The target is the Nudix hydrolase domain of mouse mitochondrial NAD(P)H pyrophosphatase NUDT13.

Target sequence: PQMAPVVITLVSDGARCLLARQSSFPKGLYSALAGFCDIGESVEETVHREVAEEVGLEVENIQYSASQHWPFPNSSLMIACHATVKPGHTEIQVNLKELEAAAWFSLDEVTTALRRKGSLALQPSEAS

Starting minibinder: GLEAEIRRLERLIRETEERIALPAAKIAAHLKAMDDPSESPEEKKGDLYMAIIYHFFSVMNKQLYPILRAMLAEARRRLAAQQ

Co-folded model of the target and the binder:
Amino acid sequence: PQMAPVVITLVSDGARCLLARQSSFPKGLYSALAGFCDIGESVEETVHREVAEEVGLEVENIQYSASQHWPFPNSSLMIACHATVKPGHTEIQVNLKELEAAAWFSLDEVTTALRRKGSLALQPSEAS
Amino acid sequence: GLEAEIRRLERLIRETEERIALPAAKIAAHLKAMDDPSESPEEKKGDLYMAIIYHFFSVMNKQLYPILRAMLAEARRRLAAQQ
């Protein structure tokens, strides 16, 4: 069967990373956004569409980071990118059809989680 | 047939095992680089972004592995039932 590339997008504002989770993820685990390229899309077009659709944000400065072969169910490609949220436009509007949650995490929170837990097991701050 | 599917699943499982180790090593290397006092703040951010990316790859490979093993077990059960 036909397999489109999967584009992974890490969104940042320079001080925080936007991370999200699906309900199928282990409890508390967050990760970068992911979505398939549509027919006829470039990687950049996929990034813009998926970020807008999933979290309601616009990004710029899209840069390639890494890729990995994805062998299931048929050979495909994961292409990972970093992108910067446009200034002044950081309010997340989570698409609950796609995601369970999304939030901004500081670089320190992410670093601490990776070093101490070996994973992005995170809890977004709650208003009191 | 089932025999060909079993061989395909066995290959995919071996490939997935190999790909679990590589992202973990990349994460560790990037986190270690951030401890280098000669790294600028921008270099540290770059290493962190890469560690997050490889963490995504690691999560995906770890989620794929048990799925493939369950599919293989089912295919083997179905082949045995044909005999």

However plausible they seem, the structures and binding effects described here are computed predictions, not measurements.

Does p.Leu31Tyr + p.Phe56Tyr favour binding or disfavour it?

Prediction: It disfavours it, so the starting design remains the current lead, on which the next variant is built. In the binder's first helix, Leu31 rests against target Leu114 and Arg115 and hydrogen-bonds to Arg115 through its backbone; tyrosine keeps only the Arg115 packing. In the second helix, Tyr56 still meets target Ile8 but trades Ala34 and Met78 for Ser31. The larger side chains may fit poorly, though neither change can be blamed alone.

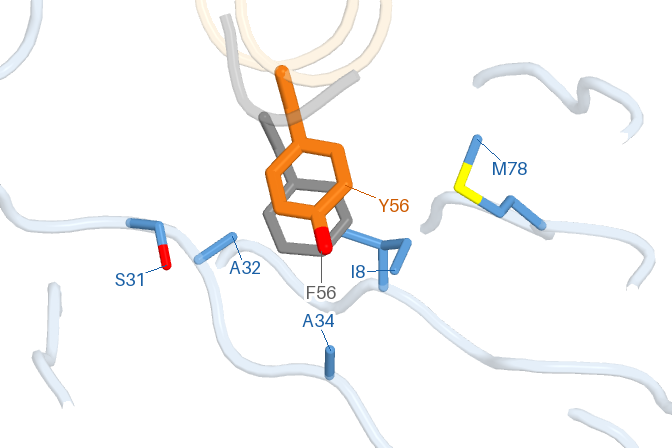
The p.Phe56Tyr change, with the old side chain in gray, the new one in orange and target Ile8, Ser31, Ala32, Ala34 and Met78 in blue. Only one of the repeated predictions is pictured each time, with dashes for its possible hydrogen bonds; a bond that most other predictions lack is treated as absent in the text.

I need a binder at least as good as the current lead. Does the p.Pro23Asp variant clear that bar?

Prediction: Yes, and it surpasses it. Pro23, in the first helix, only grazes target Gln68, whereas aspartate hydrogen-bonds to it. Removing a proline may also steady the helix. Although binder Arg19 loses its contacts with target His69, this variant becomes the current lead.

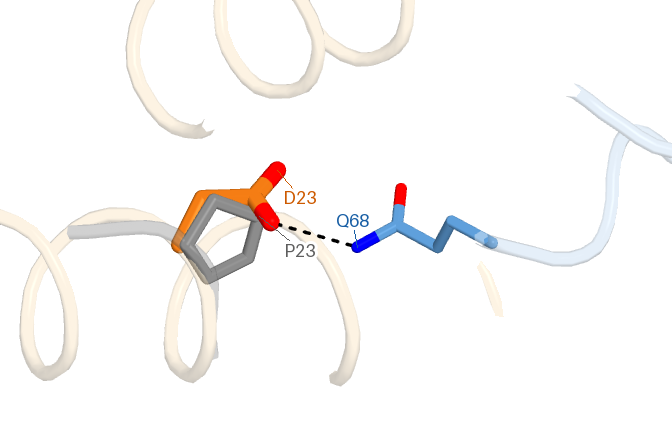
The p.Pro23Asp change beside target Gln68.

How does predicted affinity respond to p.Phe57Val?

Prediction: It falls. From the second helix, Phe57 spreads across target Ala66, Ser67, Gln68, Met78 and Ala80, while valine hardly reaches Gln68 and Met78. Binder Met60 also loses contact with target Met78. A short, branched side chain seems unable to cover these strands as a broad ring does, and Phe57 stays.

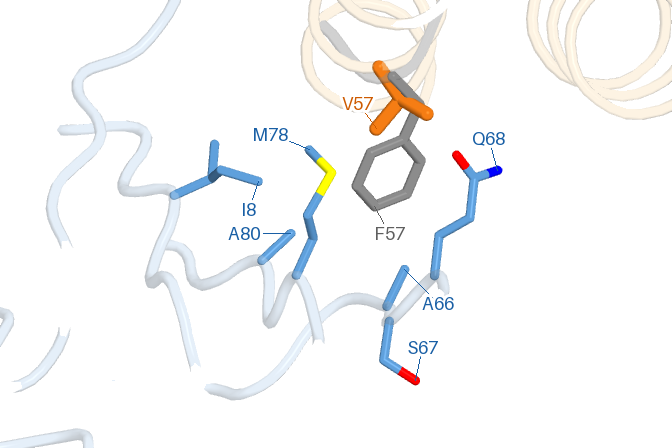
The p.Phe57Val change among target Ile8, Ala66, Ser67, Gln68, Met78 and Ala80.

With p.Tyr54Leu, would the binder hold the target more firmly?

Prediction: No, less firmly. Tyr54, in the second helix, lies against target Ala66, but leucine finds no lasting partner. Hydrophobic character is apparently not enough without the ring's reach, so the current lead keeps tyrosine.

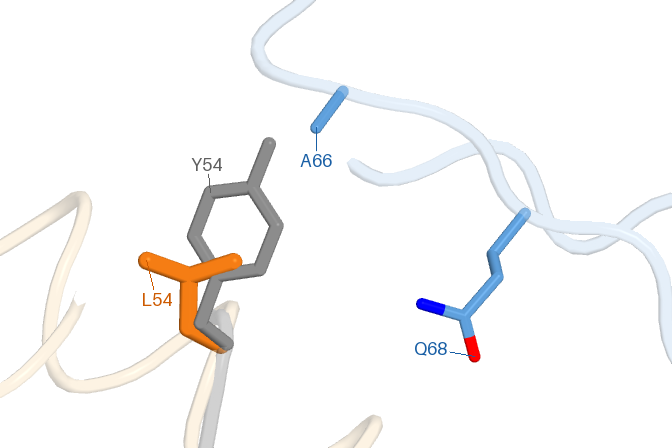
The p.Tyr54Leu change near target Ala66 and Gln68.

What happens to modelled affinity when p.Phe56Ala is introduced?

Prediction: It rises, and Ala56 joins Asp23 in the current lead. Alanine gives up target Ala34 but still touches Ile8. Its neighbours gain contacts: binder Ile53 with target Ser65, binder Phe57 with target Ile8, and binder Val59 with target Phe25. A small side chain probably lets the second helix settle more snugly, which would also fit the poorer result of the variant containing Tyr56.

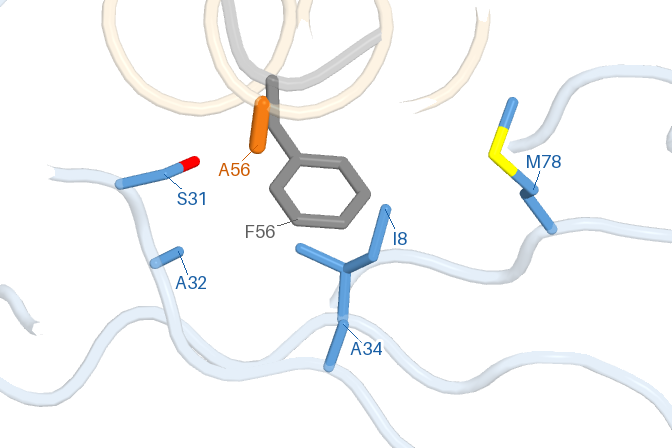
The p.Phe56Ala change with target Ile8, Ser31, Ala32, Ala34 and Met78.

How does the p.Leu12Asn variant stack up against the current lead?

Prediction: Roughly level, so Leu12 stays. Either side chain at this first-helix position leans on target Pro71. Hydrogen bonds appear from binder Arg8 and Glu15 to target Asn74 and His69, respectively, while packing is lost elsewhere, including that of binder Leu68 against target Phe72. The gains and losses may cancel.

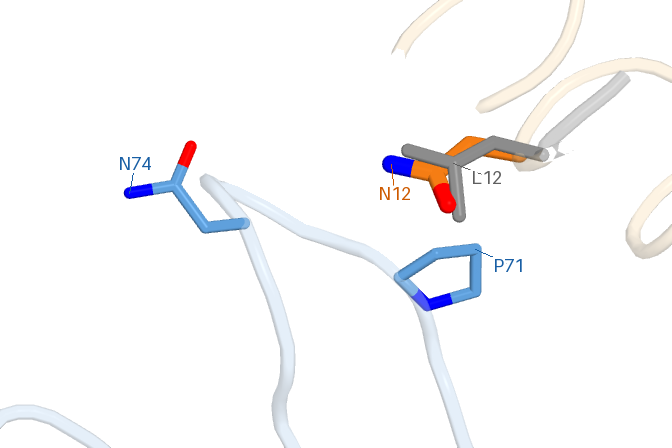
The p.Leu12Asn change beside target Pro71 and Asn74.

Does p.Ala51Tyr help binding or hinder it?

Prediction: It hinders it. Ala51, in the second helix, just brushes target Leu114. Tyrosine presses against target Leu114 and Leu120 and hydrogen-bonds to the Gly118 backbone. However, binder Leu31 loses its hold on target Arg115, and binder Leu48 parts from target Thr111. The ring may win its own contacts by displacing its neighbours, and Ala51 is retained.

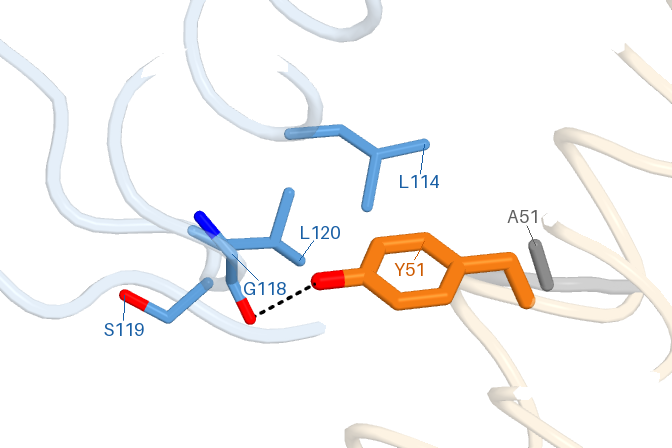
The p.Ala51Tyr change with target Leu114, Gly118, Ser119 and Leu120.

Is the p.Asp47Asn + p.Leu64Ala variant at least as good as the current lead?

Prediction: Yes, it matches it, though neither change is carried forward. Both lie in the second helix, where position 47 has no stable target contact before or after. Ala64 keeps leucine's contacts with target Trp70 and Phe72 but loses Pro71, suggesting that this aromatic patch does not require a large side chain at 64.

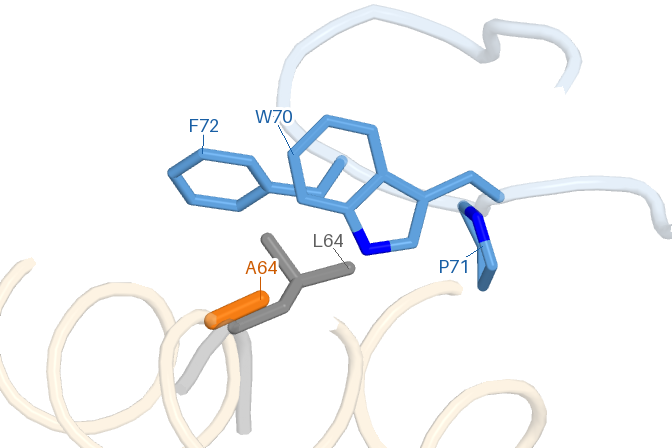
The p.Leu64Ala change facing target Trp70, Pro71 and Phe72.

What does p.Leu12Thr do to predicted affinity?

Prediction: Affinity holds steady, and the current lead is unchanged. Threonine sits against target Pro71 as leucine does, while binder Leu68 slips off target Phe72. A smaller, partly polar side chain seems sufficient to cover the proline.

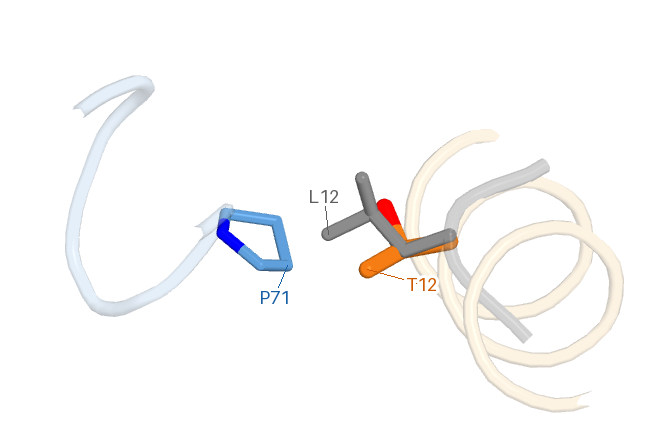
The p.Leu12Thr change next to target Pro71.

Would a binder carrying p.Ile67Val grip the target more firmly?

Prediction: No, about as firmly as before. Both residues touch target Phe72 from the second helix, so isoleucine's extra carbon appears to add little. Binder Ile53 loses target Ser65 at no evident cost. Ile67 remains.

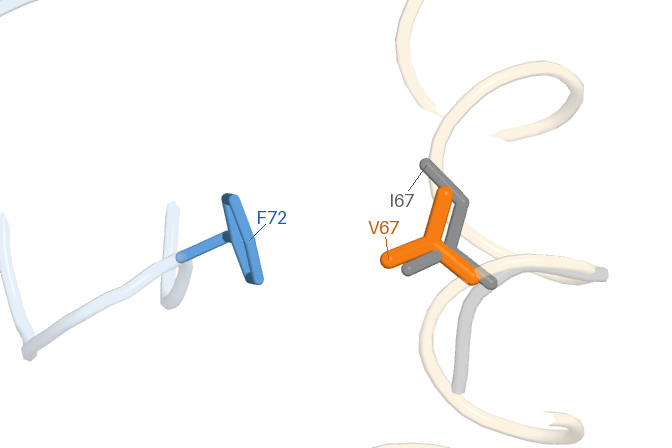
The p.Ile67Val change against target Phe72.

What becomes of expected affinity with p.Leu12Val?

Prediction: It stays about the same, and leucine is kept. Like threonine, which it resembles in shape, valine preserves the contact with target Pro71, while binder Leu68 again loses target Phe72. Polarity seems to matter little at binder position 12.

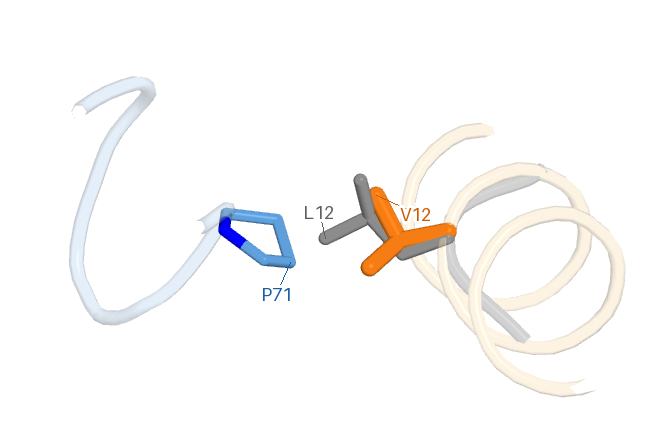
The p.Leu12Val change beside target Pro71.

How does the p.Lys62Arg variant compare with the current lead on binding?

Prediction: Roughly level. Neither side chain at this second-helix position engages the target consistently, and both are positively charged, so the interface probably feels little difference. Lys62 stays.

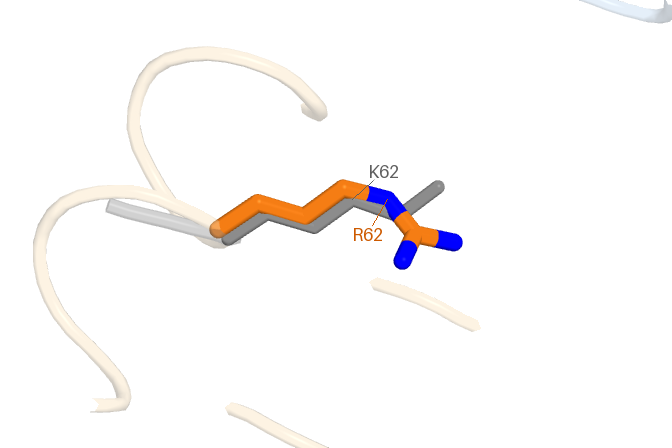
The p.Lys62Arg change, with no target residue near enough to be drawn.

Does p.Val59Ile favour binding or disfavour it?

Prediction: Neither, it seems. Val59, in the second helix, meets target Phe25, and the longer isoleucine also reaches Leu29. Meanwhile, binder Ile53 loses target Ser65. The added hydrophobic contact brings no clear benefit, so valine is retained.

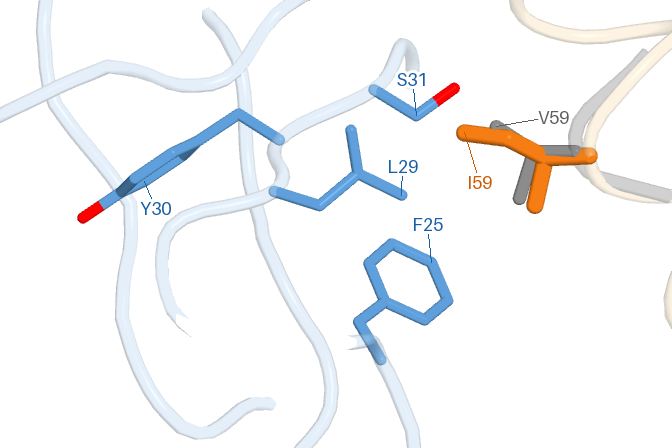
The p.Val59Ile change near target Phe25, Leu29, Tyr30 and Ser31.

Does the p.Leu31Asp variant meet the standard of the current lead?

Prediction: Yes, it matches it, without replacing it. Aspartate keeps the packing and backbone hydrogen bond with target Arg115 and adds a salt bridge to it. In exchange, binder positions 31 and 55 both lose target Leu114. Charge pairing may make up for the missing hydrophobic contact.

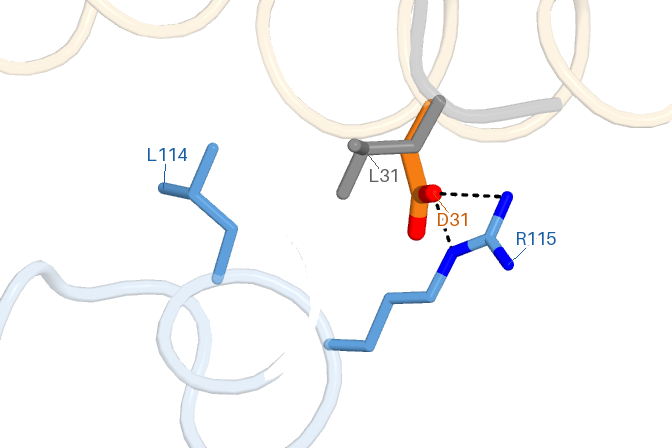
The p.Leu31Asp change with target Leu114 and Arg115.

How does computed affinity respond to p.Arg19Asn + p.Leu64Ser?

Prediction: It rises, and both changes enter the current lead. In the first helix, Arg19 lies along target Gln68 and Pro71; asparagine keeps Gln68, leaves Pro71 and hydrogen-bonds to the His69 backbone. Ser64 likewise gives up target Pro71 while staying against Trp70 and Phe72. Binder Arg8 and Leu12 now reach target Asn74, and binder Glu15 meets target Pro71. The shorter side chains may let this loop sit closer, but the pair must share the credit.

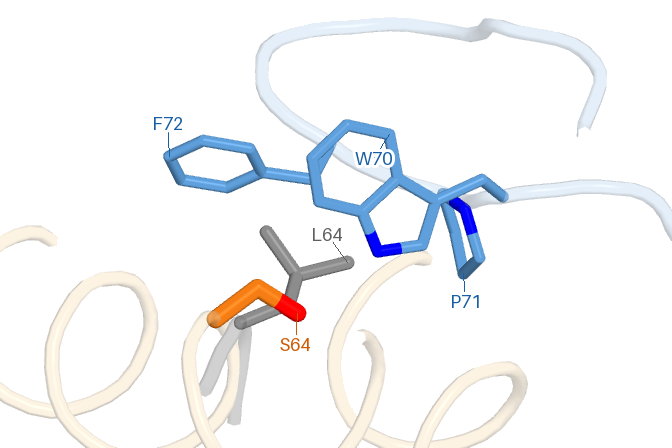
The p.Leu64Ser change facing target Trp70, Pro71 and Phe72.

Would p.Ser64Ala give the binder a firmer hold?

Prediction: No, much the same hold, so Ser64 stays. Alanine contacts target Trp70 and Phe72 just as serine does. The hydroxyl therefore looks dispensable and is unlikely to explain the previous variant's gain.

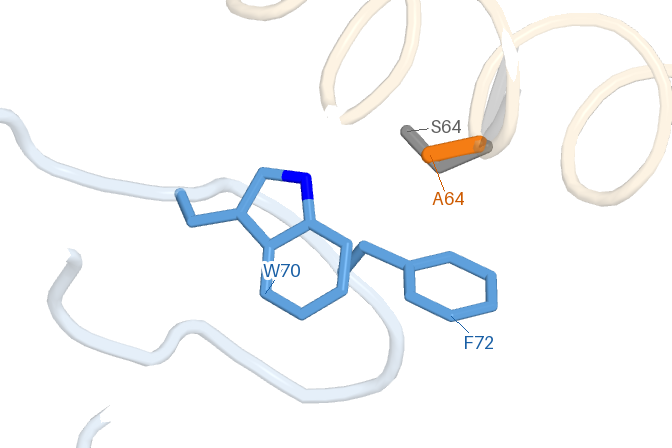
The p.Ser64Ala change beside target Trp70 and Phe72.

What happens to modelled affinity when p.Asn19Tyr + p.Asp23Ser is introduced?

Prediction: It holds steady, and neither change is kept. Tyr19 stretches over target Gln68, His69 and Pro71 and forms its own hydrogen bond to His69 in place of asparagine's bond to the backbone. Ser23 loses aspartate's hydrogen bond and scarcely meets target Gln68. One change may offset the other, or both may matter little.

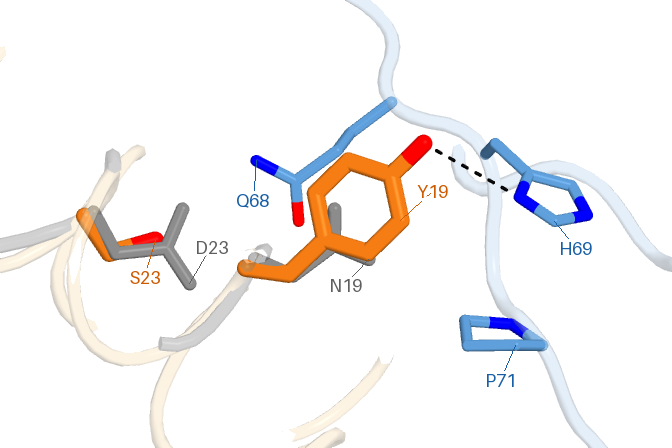
The p.Asn19Tyr + p.Asp23Ser changes with target Gln68, His69 and Pro71.

How does p.Leu12Asn stack up now that the current lead carries Asn19 and Ser64?

Prediction: Roughly level again, leaving Leu12 in place. Asparagine stays against target Pro71 and swaps leucine's packing on Asn74 for a hydrogen bond to its backbone. Binder Glu15 gains a hydrogen bond to target His69, but binder Arg8 loses its bond to the target Pro73 backbone. The polar contacts appear to rearrange without net benefit.

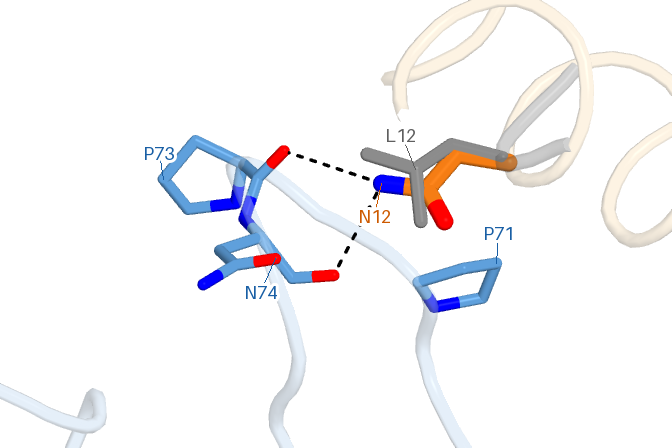
The p.Leu12Asn change near target Pro71, Pro73 and Asn74.

The best design overall carries p.Arg19Asn + p.Pro23Asp + p.Phe56Ala + p.Leu64Ser. It is predicted to bind far better than the starting design, and its interface is modelled with confidence.

Final sequence: GLEAEIRRLERLIRETEENIALDAAKIAAHLKAMDDPSESPEEKKGDLYMAIIYHAFSVMNKQSYPILRAMLAEARRRLAAQQ

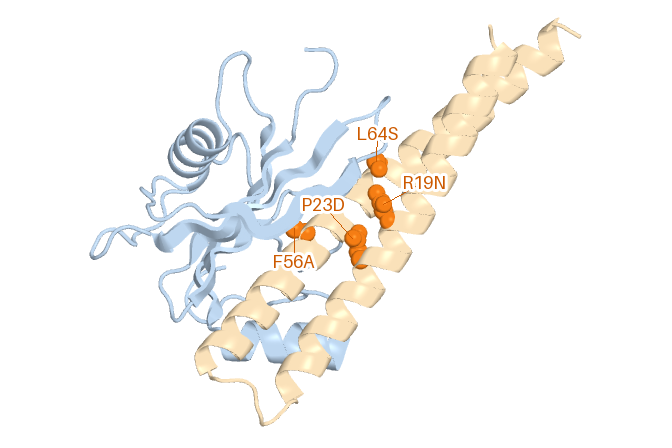
The whole final complex, with the target in pale blue, the binder in pale orange and the side chains that differ from the start as orange spheres.

Against this target, the predictions favour a second helix that lays a largely hydrophobic face across the strands. Binder Phe57 supplies a broad ring over target Ile8, Ala66 to Gln68, Met78 and Ala80, and does best with a small neighbour, Ala56. Binder Leu48, Tyr49, Ile52, Ile53, His55 and Met60 extend that face, although no variant tests them. Tyrosine is preferred to leucine at binder position 54, even though its contact does not persist in the final model.

Along the first helix, the predictions favour hydrogen-bonding partners for target Gln68 and His69, here binder Asp23 and Asn19. Binder position 31 can meet target Arg115 with either leucine or aspartate. Serine or alanine suffices at binder position 64, opposite target Trp70 and Phe72, and binder positions 12, 59, 62 and 67 tolerate the changes tried.

In the binder, the predictions argue against proline at 23, valine at 57, bulky rings at 51 or 56, and the pairing of tyrosines at 31 and 56. They favour side chains sized to let their neighbours reach the target, even when a larger one would make more contacts of its own.